The target is S-adenosylmethionine decarboxylase from Actinomycetes, an enzyme of polyamine synthesis.

Target sequence: MLDFDFSGTHVIADVYDIEPQAVSDESRIVAALAEGITRSGATICGMQTKRFEPAGFTAMFLLSESHVSVHTYPDQNSLFFDAFTCGSRCNPERVIDHLIAALGECSHRVEIIKRGGPGEIYTRTAA

The starting binder has 90 residues: GRESFVSEEELEAFEELVRAVEGFSPDEATDRAAEELRRLYPDLSEELFARQVERMREALRENPEQAAQLAFANLAAFHGVYLDEQERRQ

Predicted structure:
């Protein structure tokens, strides 16, 4: 459909009211993300994690198709998620869906942004 | 809902496999993991199995300082390949 291949899908999510043991379970979260990434059609090229004091961690995945990240806040039973995949082949929504399913009972807000595509590029001027 | 396949038993198995290959080179770790993965997923097609093994090998070769976390992630990714194949065969 598009003659223009500068495109992608960005999924941004806030997840709340996560069970305390689930939000602190780094192994489960990383496994769910990796399973979800694979089921989205994307390929894991690398990853990095960082644990913070007193609690919480960040995991970031480098994909052939771009990235996925999470940032957990165990003291607030919450996490931030974002995933971006270039083009139209991958379905990054499957990553957040898989993560939410793995976390069990929780609340969430998800926004999906289509990026790029045909059209005029807007230039912002300095104020 | 039913797409979460990360059970406690599966997490424990992945962690045990990562521990069993700790300290090996990327190639040796991948080869050892592949032996166990073939036993765990005997019905996965040879093409899909081989493709995922090579993805794991490449990722470990490129990221030696994050080998344990990345090995764990790739084991979970392998399970994801299996689940997709099962879903497609329905």
């Amino acid at each position: 459909m598009l003659d223009f291949d500068f495109s992608g899908t960005h999924v941004i999510a806030d997840v709340y009211d996560i069970e305390p043991q689930a939000v602190s379970d780094e192994s489960r979260i990383v496994a769910a993300l990796a399973e979800g990434i694979t089921r989205s059609g994307a390929t894991i090229c690398g990853m990095q994690t960082k644990r913070f004091e007193p609690a919480g961690f960040t995991a970031m995945f480098l994909l052939s198709e771009s990235h996925v990240s999470v940032h957990t806040y165990p003291d607030q039973n919450s996490l931030f998620f974002d995933a971006f995949t270039c083009g139209s082949r991958c379905n990054p929504e499957r990553v957040i869906d898989h993560l939410i399913a793995a976390l069990g009972e929780c609340s969430h807000r998800v926004e999906i942004i289509k990026r790029g595509g045909p059209g005029e590029i807007y230039t912002r001027t300095a104020a | 809902g039913r797409e979460s396949f990360v059970s406690e038993e599966e997490l424990e198995a992945f962690e045990e496999l990562v521990r069993a290959v700790e300290g090996f080179s990327p190639d040796e770790a991948t080869d050892r993991a592949a032996e166990e993965l073939r036993r765990l997923y005997p019905d996965l097609s040879e093409e899909l199995f081989a493709r995922q093994v090579e993805r794991m090998r490449e990722a470990l070769r490129e990221n030696p300082e994050q080998a344990a976390q990345l090995a764990f992630a790739n084991l979970a990714a392998f399970h994801g390949v299996y689940l997709d194949e099962q879903e497609r065969r329905q």

The site spans a target helix running through S27, R28, A31, E35 and R39, the following loop and strand from T43 to T49, and a second helix bearing R94 and A101. All structures and effects here come from computation and interface scoring, with nothing measured by experiment. Every change is in the binder, and the starting design is the first running best.

## Mutant 1: V81P and L83V

Problem: In the binder's fourth helix, V81 grazes target T38 and L83 packs on target R39. What do V81P and L83V do?

Solution: The mutant comes out far behind in the prediction, with no reliable pose. Proline may disrupt the helix and valine shortens a packing side chain, but their effects can't be separated.

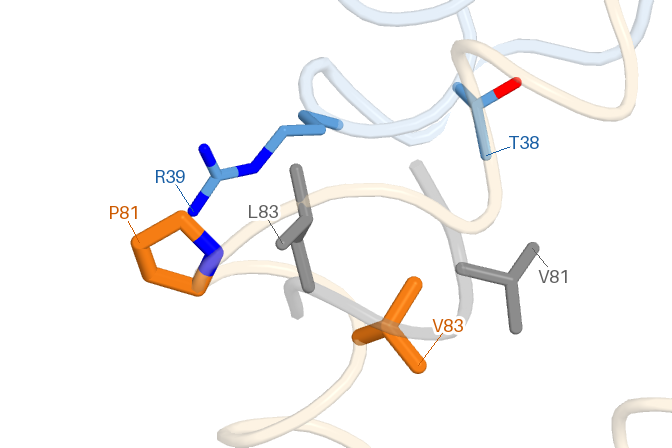
V81P and L83V overlaid on the earlier pose near target T38 and R39, with old side chains gray, new ones orange and target residues blue. In every panel, a dashed line is a polar contact in that particular model; the text goes by what most predictions agree on, which may be fewer bonds.

## Mutant 2: E62A, F72D and D84N

Problem: E62, in the third helix, has no lasting target contact. In the fourth, F72 packs on target S27, V30 and A31, and D84 forms salt bridges with target R39 and R94. How do E62A, F72D and D84N fare?

Solution: They are far inferior by the score, and docking becomes uncertain. Plausibly, aspartate suits the largely nonpolar patch poorly, and neutral asparagine cannot replace the salt bridges.

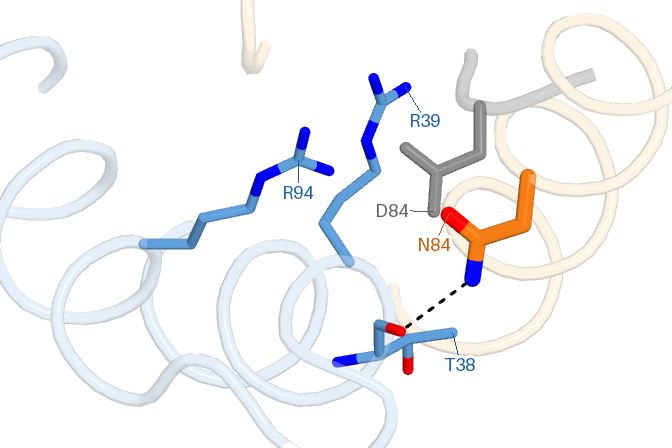
D84N beside target T38, R39 and R94.

## Mutant 3: E8W and A77F

Problem: E8, in the first helix, pairs with target R28 but sits near the like-charged target D25. A77, in the fourth, brushes target A34, T38 and I44. What follows from E8W and A77F?

Solution: The prediction puts this mutant far behind, without a dependable placement. Tryptophan cannot keep the salt bridge, and phenylalanine may overfill the space alanine occupies.

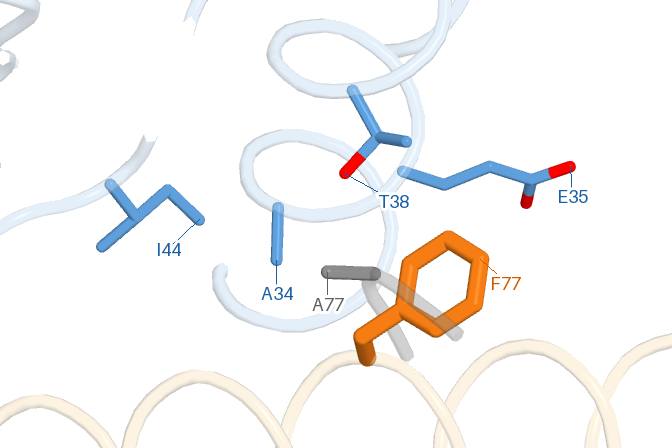
A77F with target A34, E35, T38 and I44.

## Mutant 4: R55L, Q69D and D84W

Problem: R55, in the third helix, rests on target T43. Q69, in the fourth, packs on target M47 and hydrogen-bonds to target T49, while D84 pairs with the target's R39 and R94. What about R55L, Q69D and D84W?

Solution: By the score, the mutant is far inferior, and no convincing complex emerges. Three contacts change together, so the lost charge at 84 is only one suspect.

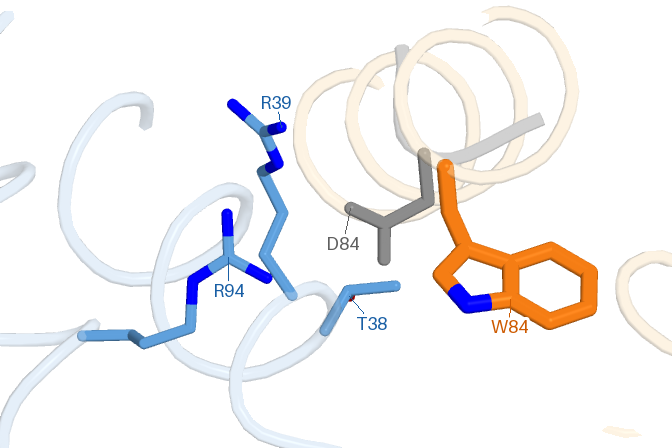
D84W overlaid on the earlier pose, with target T38, R39 and R94.

## Mutant 5: Q69K, L70G and H79K

Problem: Along the fourth helix, Q69 meets target M47 and T49, L70 covers target G46 and M47, and H79 skims target E35. Where do Q69K, L70G and H79K lead?

Solution: They land far behind in the prediction, with the pose unresolved. Glycine removes the leucine's packing and tends to loosen helices, though either lysine could contribute.

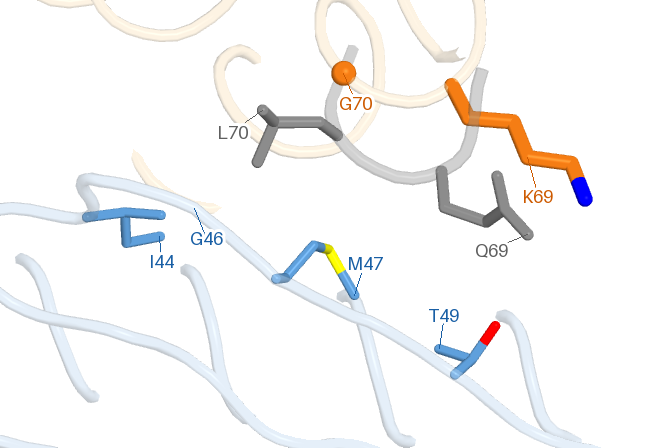
Q69K and L70G overlaid on the earlier pose, with target I44, G46, M47 and T49.

## Mutant 6: V6A

Problem: V6, in the binder's opening loop, packs on target E35 and makes a backbone hydrogen bond to target R28. What does V6A do?

Solution: This single change is far inferior by the score and leaves no trustworthy pose. Alanine could make the same backbone bond, so valine's branched side chain probably helps seat the loop.

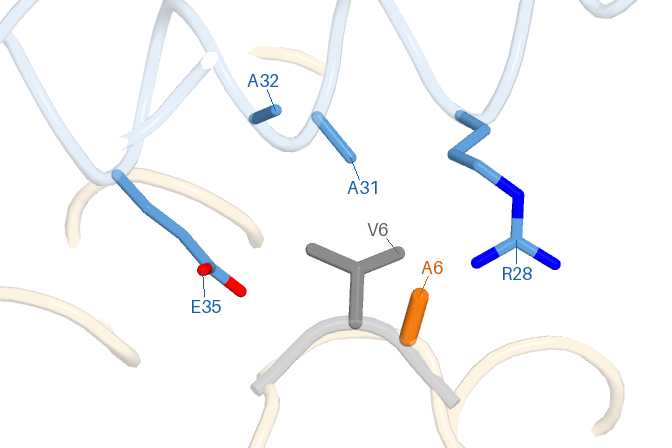
V6A overlaid on the earlier pose, with target R28, A31, A32 and E35.

## Mutant 7: D84E

Problem: D84 packs on target R39 and forms salt bridges with it and target R94. How does D84E compare?

Solution: It comes out about level in the prediction and is not kept. Glutamate makes the same contacts, suggesting that the flexible arginines accept either length of acid.

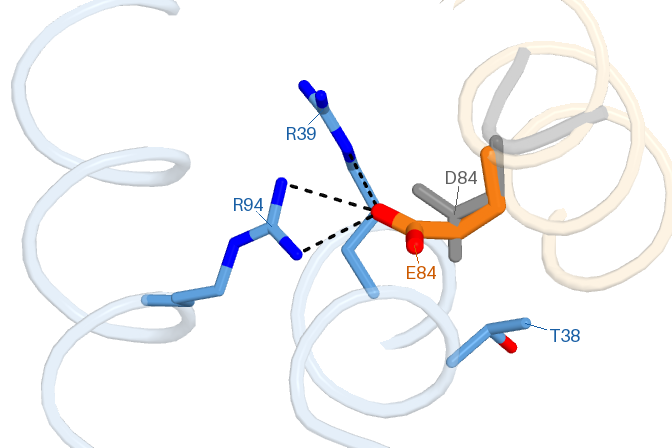
D84E facing target T38, R39 and R94.

## Mutant 8: E8D, Q66N and H79R

Problem: E8 lies by target R28 and D25, Q66 in a binder loop grazes target M47, Q48 and T49, and H79 skims target E35. What happens with E8D, Q66N and H79R?

Solution: The mutant comes out ahead in the prediction and becomes the running best. D8 keeps the R28 salt bridge without crowding D25, R79 packs on E35 and forms a salt bridge with it, and N66 lightly touches M47 and Q48. Binder R55 loses its packing on target T43. Better charge matching is a likely reason, but no change is tested alone.

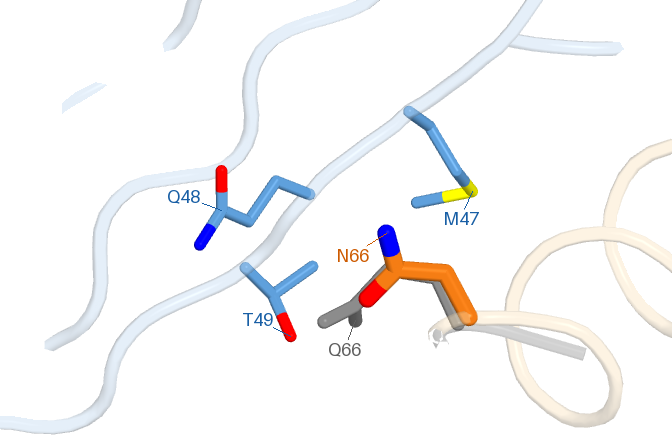
Q66N alongside target M47, Q48 and T49.

## Mutant 9: F5L

Problem: In the running best, F5 of the opening loop packs on target R28, A32 and A102. What is the effect of F5L?

Solution: Leucine is superior by the score and is carried forward. It packs on target A101 instead. A smaller hydrophobic side chain may settle more easily against that helix, though the contacts alone don't explain the gain.

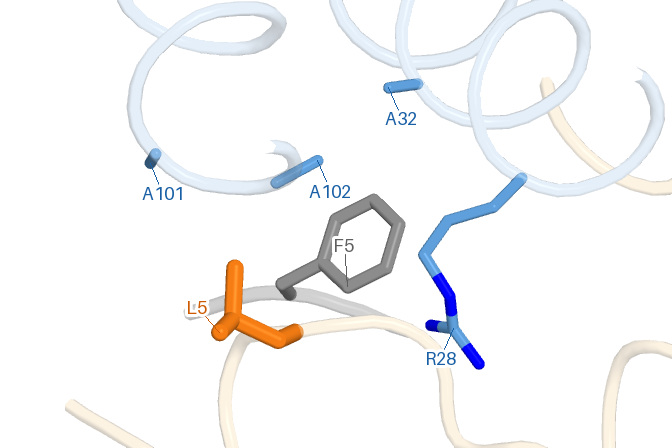
F5L among target R28, A32, A101 and A102.

## Mutant 10: V6Y and A59I

Problem: V6 hydrogen-bonds through its backbone to target R28, and A59, in the third helix, just reaches target I44 and C45. How do V6Y and A59I perform?

Solution: They fall far behind in the prediction, with no credible docking. Together with V6A, this hints that position 6 needs something valine-sized, but isoleucine at 59 could also crowd the target.

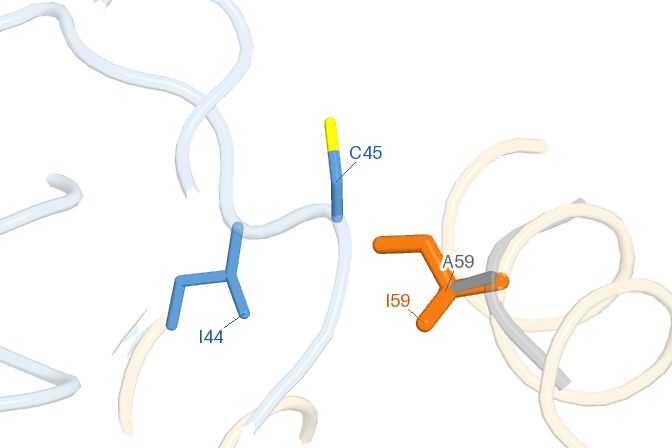
A59I overlaid on the earlier pose, near target I44 and C45.

## Mutant 11: L70F and D84E

Problem: L70 lies on target G46 and M47, and D84 pairs with target R39 and R94. What comes of combining L70F and D84E?

Solution: The pair is far inferior by the score. E84 keeps both salt bridges, while F70 shifts to target I44, C45 and G46, leaving M47. Since D84E alone was neutral in an earlier design, the ring is the likelier cause, perhaps fitting the strand less well than leucine.

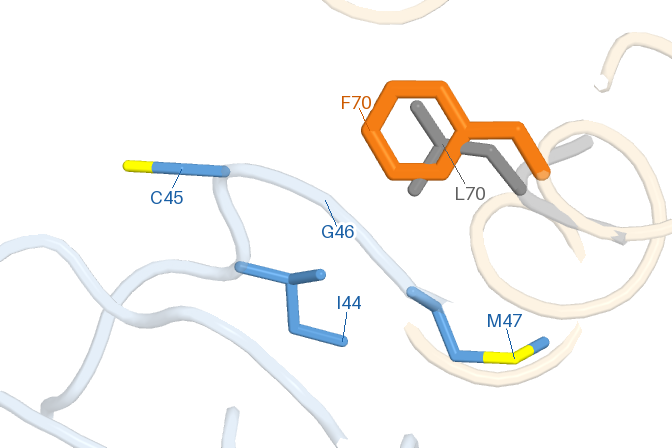
L70F against target I44, C45, G46 and M47.

## Mutant 12: S4H and N63S

Problem: Two binder loops are involved: S4 brushes target E35, and N63 hydrogen-bonds to the backbone of target C45. What do S4H and N63S bring?

Solution: The mutant comes out behind in the prediction. H4 finds no stable contact, and S63 only grazes target C45 and G46. Serine is probably too short to keep the hydrogen bond.

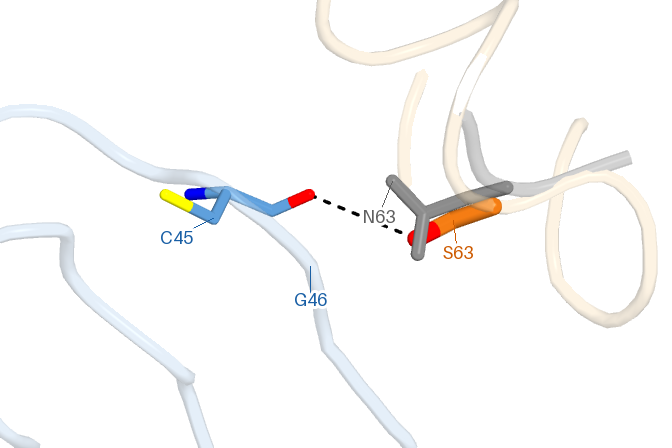
N63S next to target C45 and G46.

## Mutant 13: L11N, R55L and A59M

Problem: L11, in the first helix, packs on target R28. R55 rests on target T43 in this comparison, and A59 brushes target I44 and C45. How do L11N, R55L and A59M turn out?

Solution: The score rates them far inferior. N11 and L55 touch the target only faintly, while M59 packs on target I44, C45 and G46. Binder S4 and L5 gain contacts with target H98, but binder V6, E15 and N63 lose their hydrogen bonds, and E15 nears the like-charged target D25. The binder seems to shift, trading away its polar anchors.

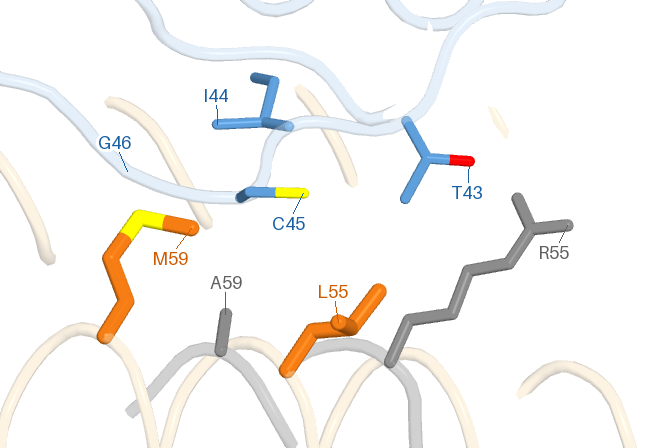
A59M and R55L with target T43, I44, C45 and G46.

## Mutant 14: S7Q, N63Q and L83R

Problem: S7, in the opening loop, skims target R28. N63 bonds to the backbone of target C45, and L83 packs on target R39. What results from S7Q, N63Q and L83R?

Solution: This mutant ends up far behind in the prediction, its placement uncertain. Arginine at 83 may repel R39, and glutamine may be too long for the bond to C45.

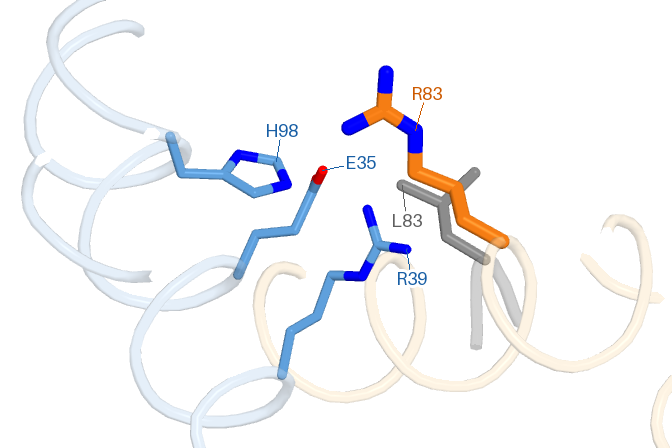
L83R overlaid on the earlier pose, with target E35, R39 and H98.

## Mutant 15: E3R and A68S

Problem: Neither E3, in the opening loop, nor A68, in the fourth helix, touches the target consistently. How do E3R and A68S compare?

Solution: They are superior by the score, making this the running best. Neither new residue holds a target contact, but binder A77 now packs on target T38. The effect may be indirect, and the contacts give no clear cause.

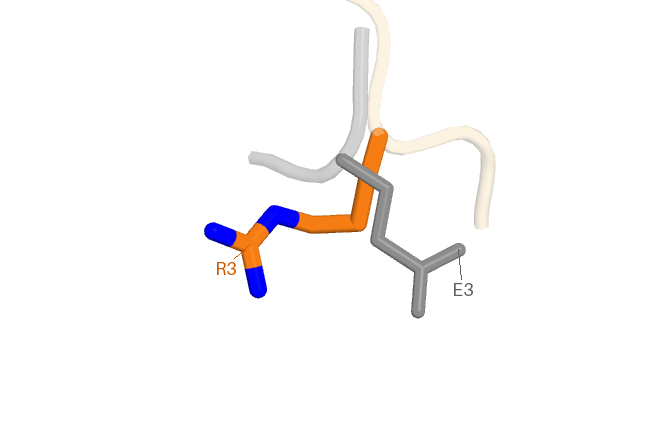
E3R, with no target residue close enough to draw.

## Mutant 16: R55Q

Problem: R55 packs on target T43 from the third helix. What does R55Q do?

Solution: The prediction puts it behind the running best. Q55 still packs on T43, but packing on target T38 passes from binder A77 to V81. Arginine's length or charge may help position the binder, though the contacts don't settle this.

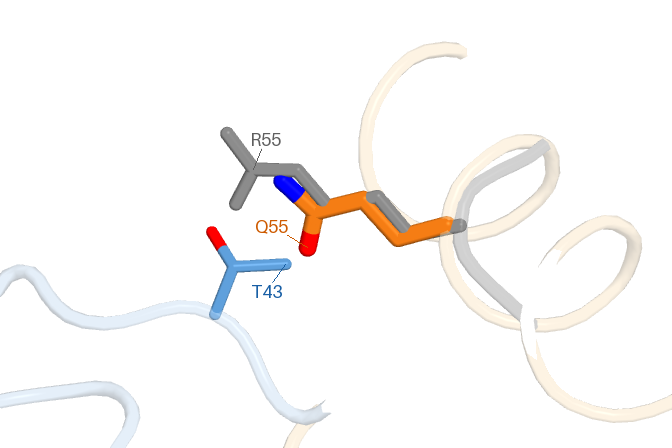
R55Q beside target T43.

## What the target wants

The overall best is mutant 15, far ahead of the start in the prediction and with a confidently modelled interface. It carries E3R, F5L, E8D, Q66N, A68S and H79R.

Final sequence: GRRSLVSDEELEAFEELVRAVEGFSPDEATDRAAEELRRLYPDLSEELFARQVERMREALRENPENASQLAFANLAAFRGVYLDEQERRQ

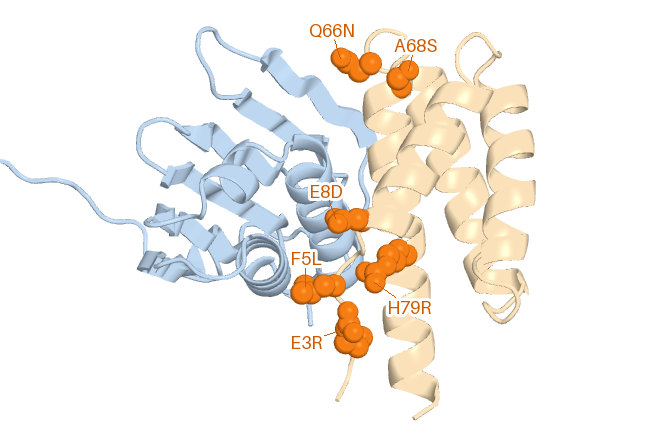
The final complex, with the target pale blue, the binder pale orange and side chains that differ from the start as orange spheres.

The predictions favor matched charges around a nonpolar center. On the binder, that means aspartate at 8 for target R28, arginine at 79 for target E35, either acid at 84 for target R39 and R94, and E87 beside target R39. Binder F72 and A76 cover the patch around target A31, while leucines at 5, 11, 70 and 83 pack on target A101, R28, M47 and R39, respectively.

Binder E15 hydrogen-bonds to target S27, and binder N63, N66 and Q69 bond along the target strand at C45, M47 and T49. Single changes support valine at 6, leucine at 5 and arginine at 55.

The predictions disfavor trimming V6 or swapping R55 for glutamine. With less certainty, since these changes came in groups, they also argue against bulk at 59 and 77, a ring at 70, proline or glycine in the fourth helix, an acid at 72, a positive charge at 83, and removing the acid at 84 or the asparagine at 63.